# Side-chain changes in a minibinder against a DUF3060 domain-containing protein

Target, a DUF3060 domain-containing protein from the Telluria group: MNSTSHKFAVAAAAMIMMTSAYARQDDAVGEVEMTDKVISISGSGHQRTVACDGRKLELAGTDNVITATGVCSAVEILGVKNTVSVEVKPKGKLEVTGADHTVTWKSEGKITQSVAGVGHKITRVK

Starting design, a 64-residue helical minibinder: MNEQILALYILFQEMKKKNDKSQHKKVRKLFRVVKKIFKEKKEDEESIKMLDELEKEFDEYVKN

The site spanned several strands of the target and their adjoining loops. It combined small residues (Ala60, Gly79, Gly98, Ala116), larger nonpolar ones (Leu78, Val80, Val118) and charged ones (Glu58, Glu76, Lys81, Glu95). Helices 1 and 2 of the binder lay against this surface. All statements about binding rest on computed assessments of predicted structures, and nothing was measured. Each round altered the working design, meaning the best one up to that point.

## Helix 3 and the middle of helix 2

Round 1 made the change Glu60Asp in helix 3, where the binder's glutamate had no lasting contact with the target. Predicted affinity stayed about the same, and the change was not kept. The aspartate also stood clear of the target, which probably explains the neutral result. A salt bridge appeared between binder Lys36 and target Glu31 without evident benefit.

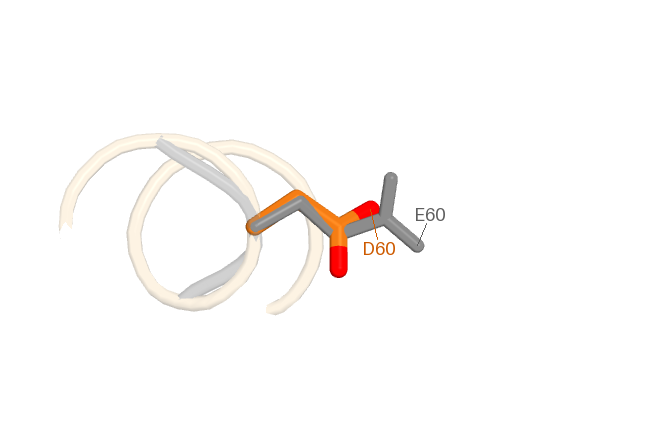
Glu60Asp, with the old binder laid onto the new pose, the old side chain gray and the new one orange; target residues, blue in close-ups, are too distant to be drawn here. Here and below, any dashes link polar atoms that lie close in one sampled model; the discussion ignores those that don't recur across predictions.

Round 2 tested Val33Ser in helix 2, replacing a valine that rested on target Ala60. Predicted affinity fell sharply, and the binder could no longer be placed on the target with confidence. Serine is smaller and polar, so it probably failed to cover the nonpolar surface around that alanine.

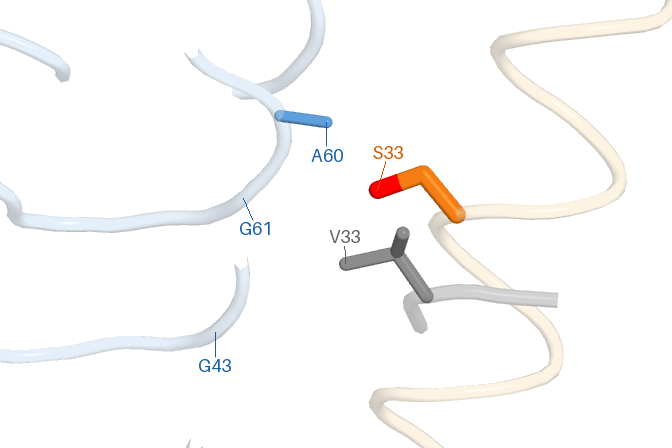
Val33Ser beside target Gly43, Ala60 and Gly61.

## Helix 1 and the start of helix 2

In round 3, Leu11Ala shortened a helix 1 side chain that lay across target Thr97, Gly98 and Ala116. The change was predicted to impair binding severely. The binder shifted, bringing Ala11 against target Leu78. Binder Ile10 moved from target Val118 to Gly98, and binder Glu14 lost its hydrogen bond to the backbone of target Gly117. Alanine was probably too small to hold the helix in its original position.

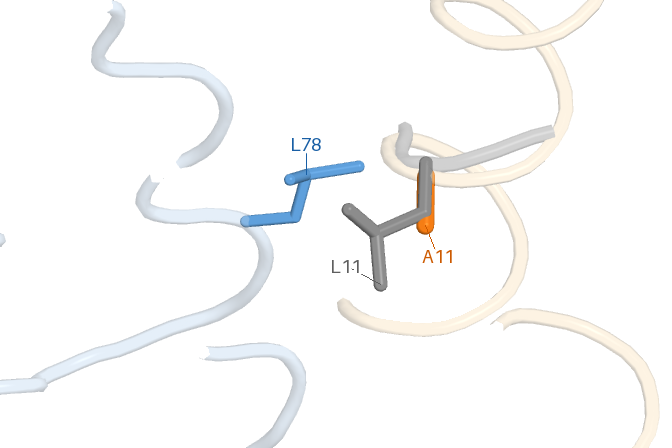
Leu11Ala near target Leu78, with the old binder laid onto the new pose.

Round 4 introduced Glu3Ile, removing a glutamate that lay along target Lys81 and formed a salt bridge with it. Predicted affinity was lower. The isoleucine only grazed target Val80, and binder Leu11 lost contact with target Ala116. The change appeared to give up a charge pair for very little nonpolar packing.

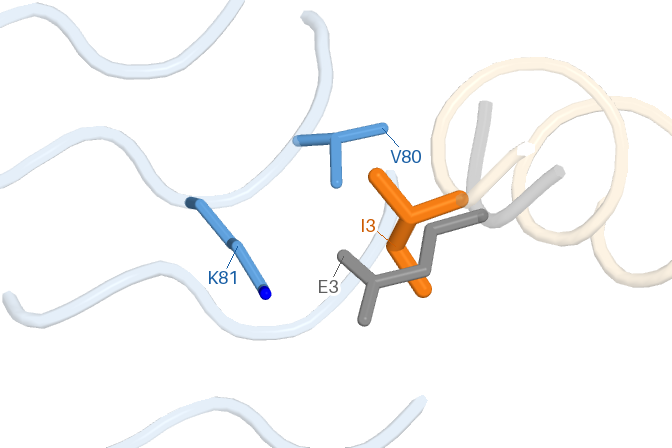
Glu3Ile with target Val80 and Lys81.

Round 5 applied Gln4Leu+Gln23Leu to the still unaltered starting design. Binder Gln4 sat against target Thr62, while Gln23 in helix 2 only brushed target Thr97. The pair was predicted to improve binding, and this variant became the working design. Leu4 kept target Thr62 and added Val80, and Leu23 settled on target Ala116. Binder Glu14 also came against that alanine, while binder Lys26 gained a salt bridge to target Glu76 and contact with Thr97. Leucine plausibly suited these methyl-bearing surfaces better than a polar amide, although neither change was tested alone.

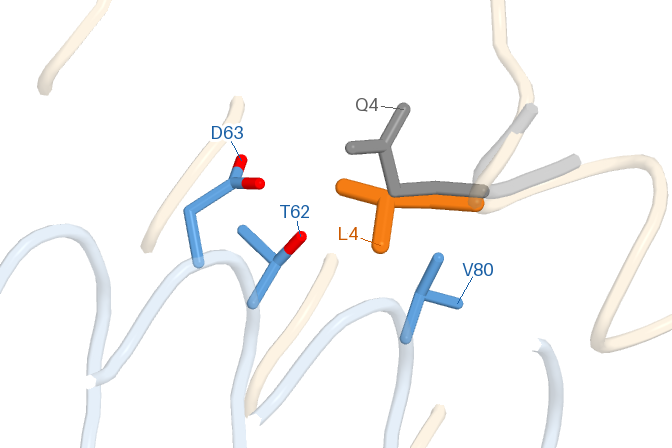
Gln4Leu among target Thr62, Asp63 and Val80.

## The target-facing side of helix 2

Round 6 placed two aromatic rings late in helix 2 with Ile37Phe+Glu40Tyr. The isoleucine had covered target Gly43 and Ser44, and the glutamate had leaned on target Val29. Predicted affinity was much lower than for the new working design. Both rings retained those partners, and Tyr40 also reached target Glu31. However, binder Lys41 lost its hydrogen bond to target Ser44, and binder Lys26 its salt bridge to target Glu76. One or both rings may have been too bulky for these loops.

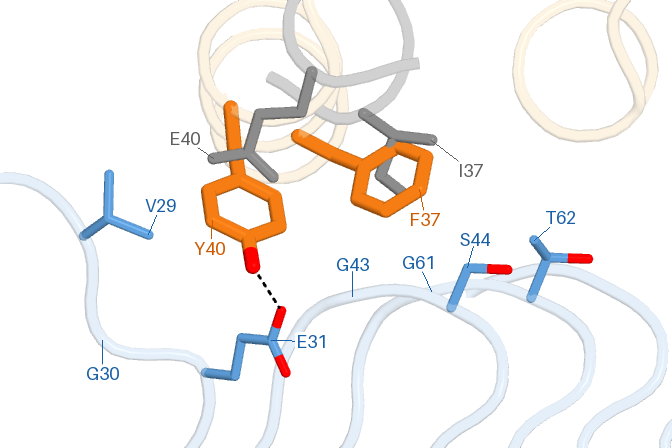
Ile37Phe+Glu40Tyr with target residues including Val29, Glu31, Gly43 and Ser44.

Two charges were reversed in round 7 by Lys26Glu+Glu40Lys. Binder Lys26 had paired with target Glu76 and Glu95 and touched Thr97, while Glu40 met target Val29. The combination was predicted to diminish binding greatly. Glu26 now touched target Leu78 and sat close to both target glutamates. Lys40 stayed on target Val29, but the neighboring hydrogen bond from binder Lys41 to target Ser44 disappeared. Repulsion at position 26 was a likely cause, though its share could not be separated from that of position 40.

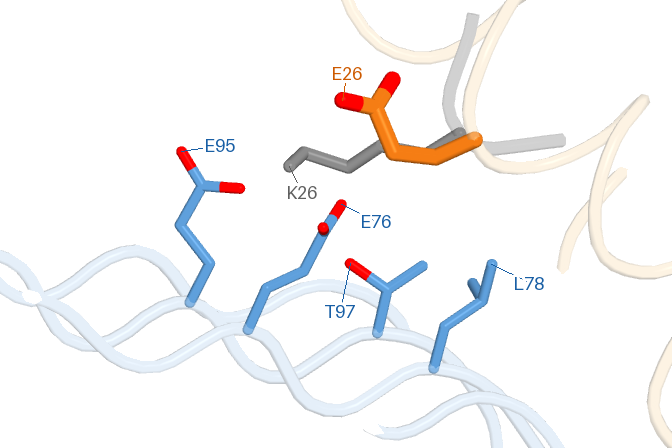
Lys26Glu facing target Glu76, Leu78, Glu95 and Thr97.

## The center of the interface

Round 8 tried Leu11Tyr at the leucine covering target Thr97, Gly98 and Ala116. Predicted affinity fell steeply. In a shifted pose, the tyrosine lay on target Leu78 and Thr97. Binder Leu23 came away from target Ala116, and binder Lys29 lost a salt bridge to target Glu58. The long, rigid side chain probably could not fit without displacing its neighbors.

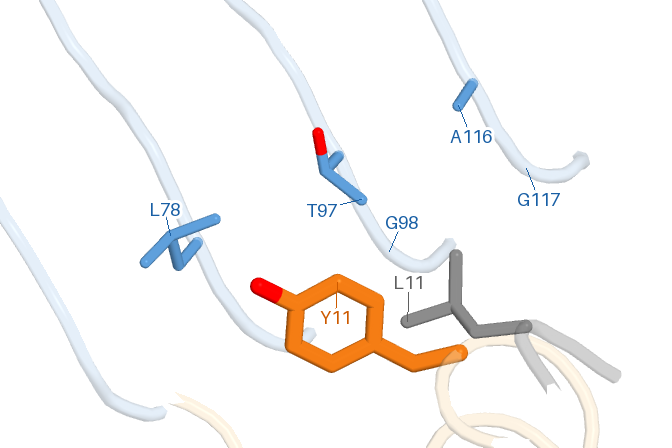
Leu11Tyr with target Leu78, Thr97, Gly98, Ala116 and Gly117.

Round 9 combined Leu11Ile+Leu30Phe, changing the same leucine and another, in helix 2, that rested on target Leu78 and Gly79. This was predicted to impair binding heavily. Ile11 met target Gly79 and Gly98, and Phe30 added target Gly61 to the leucine's partners. The binder moved, separating its Leu4 from target Val80 and its Ile10 from target Val118. Branching near the backbone at position 11, extra bulk at position 30, or both may have spoiled the fit.

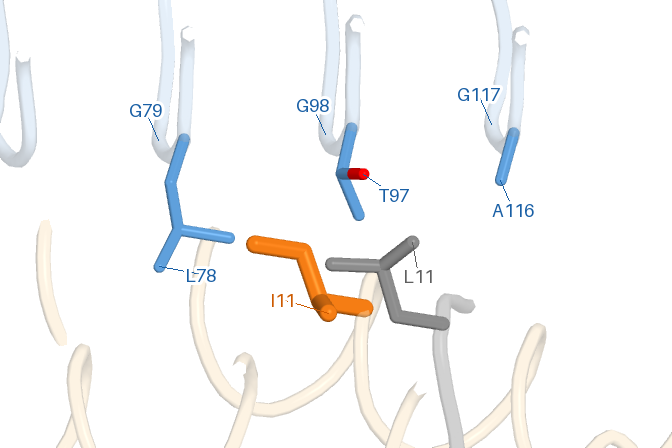
Leu11Ile with target residues including Gly79, Thr97, Gly98 and Ala116.

## The edges of the interface

In round 10, Lys36Tyr replaced a helix 2 lysine that scarcely reached target Glu31. Predicted affinity was essentially unchanged, so the lysine was retained. The tyrosine lay against target Val29 and Gly30, but this added contact may have been too peripheral to matter.

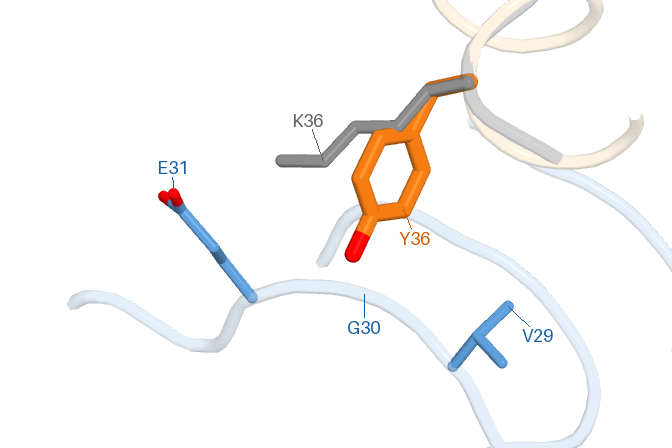
Lys36Tyr beside target Val29, Gly30 and Glu31.

Round 11 tested Leu4Phe+Lys18Gln. Binder Leu4 had touched target Thr62 and Val80, whereas Lys18 had no consistent partner. The result was a far lower predicted affinity. Phe4 kept only target Thr62, and Gln18 made marginal contact with target Ala116. With the pose altered, binder Leu11 lost target Gly98 and Ala116, and binder Ile10 lost target Val118. The larger ring may have levered helix 1 out of place, but the paired changes left that uncertain.

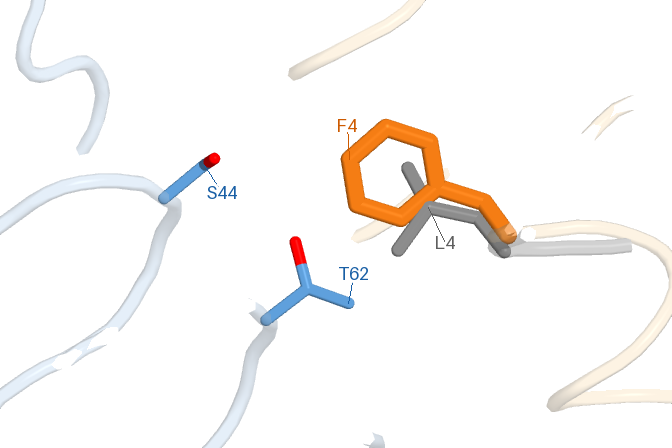
Leu4Phe near target Ser44 and Thr62, with the old binder laid onto the new pose.

Round 12 made Glu3Leu+Leu23Tyr. In the working design, Glu3 touched target Val80 and formed its salt bridge with Lys81, while also lying near the like-charged target Asp63. Binder Leu23 rested on target Ala116. Predicted affinity fell by a wide margin. Leu3 still touched target Val80 and Lys81 but offered no charge, and Tyr23 only skimmed target Glu95 and Ser114. The binder shifted, and its Ile10 and Leu11 lost the same contacts as in round 11. The missing salt bridge and a poorly seated ring could both have contributed.

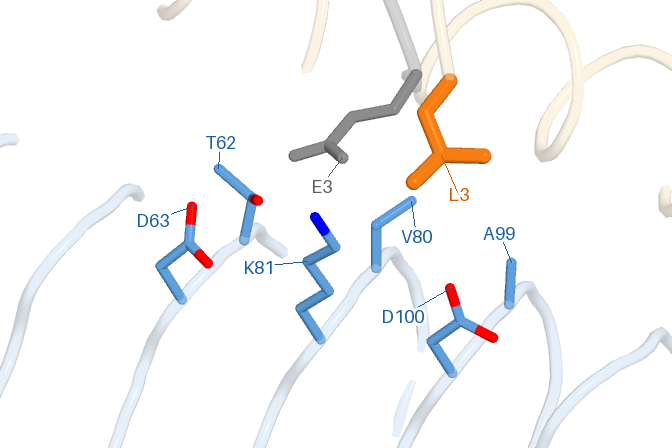
Glu3Leu with target residues including Asp63, Val80 and Lys81.

Glu14Gly, in round 13, removed a helix 1 side chain that lay on target Ala116 and hydrogen-bonded to the backbone of target Gly117. The change was predicted to diminish binding. Glycine made no lasting contact, and other interactions lapsed, including that of binder Leu11 with target Ala116. Losing the hydrogen bond and packing probably loosened this edge, and glycine may also have made the helix less stable.

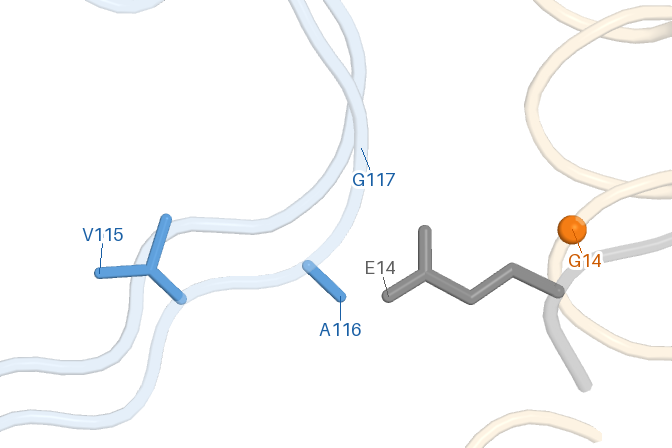
Glu14Gly next to target Val115, Ala116 and Gly117.

## Positions outside the contact surface

Round 14 introduced Val27Ile in helix 2, at a valine with no regular contact with the target. Predicted affinity rose, and the change joined Leu4 and Leu23 in the working design. The isoleucine did not engage the target either, so the contacts did not explain the gain. Better packing within the binder or a more stable helix were possible reasons.

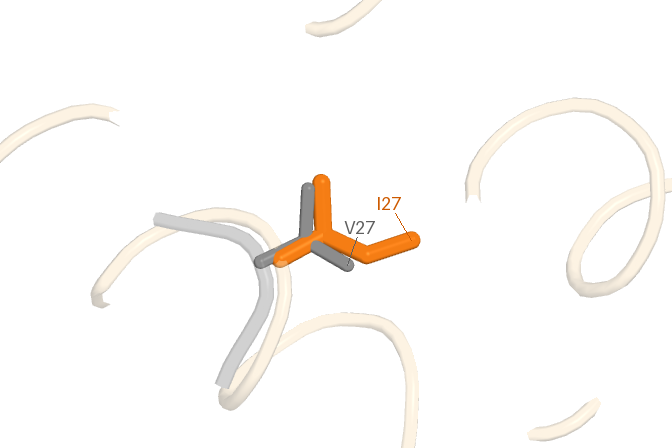
Val27Ile, with no target residue near enough to be drawn.

Round 15 tried Asn2His in the loop before helix 1, where the asparagine had no steady partner on the target. The change was predicted to leave binding much as it was and was not adopted. Histidine likewise found no partner, consistent with a position that contributed little to the interface.

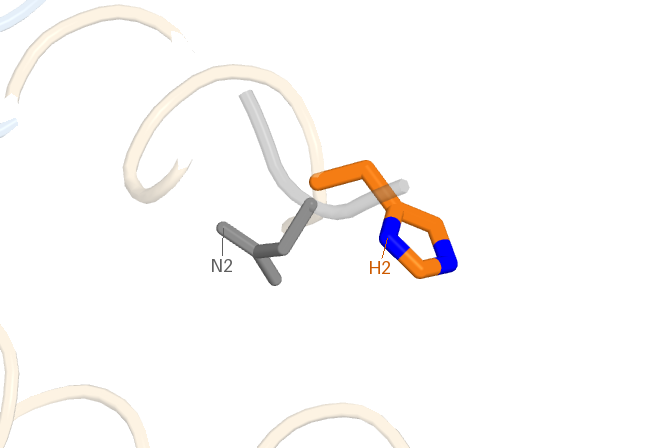
Asn2His, with no target residue within drawing range.

In round 16, Lys18Asn replaced a lysine at the end of helix 1 that made no persistent contact with the target. Predicted affinity held roughly level, and the working design kept its lysine. The asparagine also stayed off the target, suggesting that neither length nor positive charge was needed there.

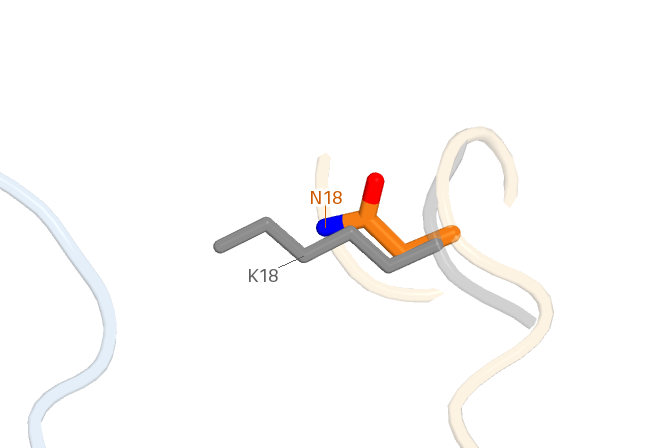
Lys18Asn, with the target too distant to be drawn.

## Charge pairs and their nonpolar neighbors

Round 17 paired Ala7Arg+Lys26Asn. Binder Ala7 had lightly touched target Val80 and Ala99, and Lys26 had bridged target Glu76 and Glu95 while lying on Thr97. Predicted affinity was lower. Arg7 spread over target Val80, Ala99 and Asp100 and formed a salt bridge with the aspartate, while Asn26 made only a hydrogen bond to target Glu95. Binder Leu11 also lost target Thr97 and Ala116. The new charge pair apparently did not make up for the lysine's salt bridges and the disturbed central packing.

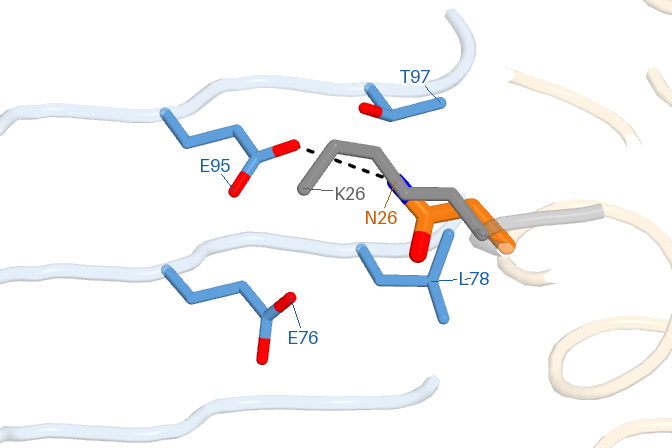
Lys26Asn facing target Glu76, Leu78, Glu95 and Thr97.

Round 18 tested Glu3Arg+Leu11Gln. The glutamate had touched target Val80 and paired with Lys81, and the leucine had covered target Thr97, Gly98 and Ala116. Together the changes were predicted to impair binding severely. No reliable bound arrangement emerged, so new contacts could not be assigned. Arginine may have repelled target Lys81, and glutamine would have put a polar amide in the packed center, but their effects were not separated.

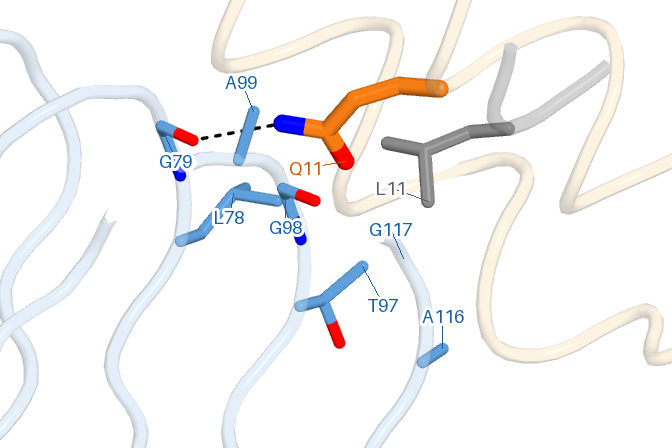
Leu11Gln with target residues including Leu78, Thr97, Gly98 and Ala116.

## The interface as a whole

The best design was the one reached in round 14, carrying Gln4Leu+Gln23Leu+Val27Ile. Its predicted affinity was much higher than that of the starting design, and its interface was modelled with confidence.

Final sequence: MNELILALYILFQEMKKKNDKSLHKKIRKLFRVVKKIFKEKKEDEESIKMLDELEKEFDEYVKN

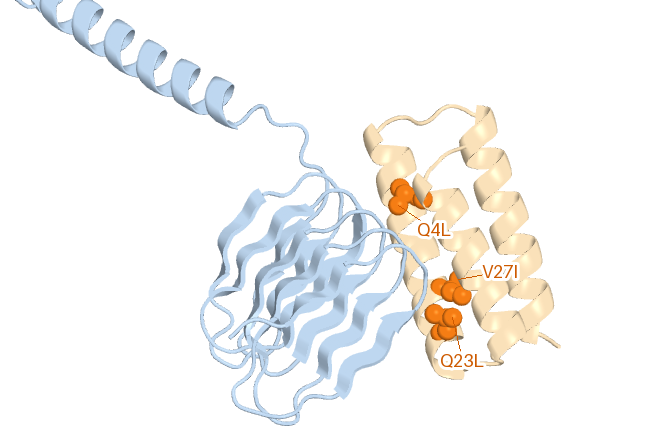
The whole final complex, with the target pale blue, the binder pale orange and the side chains that differ from the start shown as orange spheres.

The predictions favored a core of medium-sized aliphatic side chains on the binder: Leu11 on target Thr97, Gly98 and Ala116, Leu30 on target Leu78 and Gly79, Val33 on target Ala60, and Ile37 on target Gly43 and Ser44. The evidence was firmest for Leu11 and Val33, which were changed singly. Leucines at binder positions 4 and 23, introduced together, extended this surface over target Val80 and Ala116, and isoleucine was preferred to valine at position 27 without direct contact.

Around that core, the predictions favored matched polar groups: binder Glu3 opposite target Lys81, Glu14 at the backbone of target Gly117, Lys26 and Lys29 facing the acidic patch of target Glu58, Glu76 and Glu95, and Lys41 at target Ser44. They argued against shrinking or enlarging Leu11, putting serine at position 33, stripping the side chain from position 14, and removing or reversing the charges at positions 3 and 26. Aromatic rings at binder positions 4, 23, 30, 37 and 40 were also disfavored, although these, like the changes at position 26, were tested only in pairs.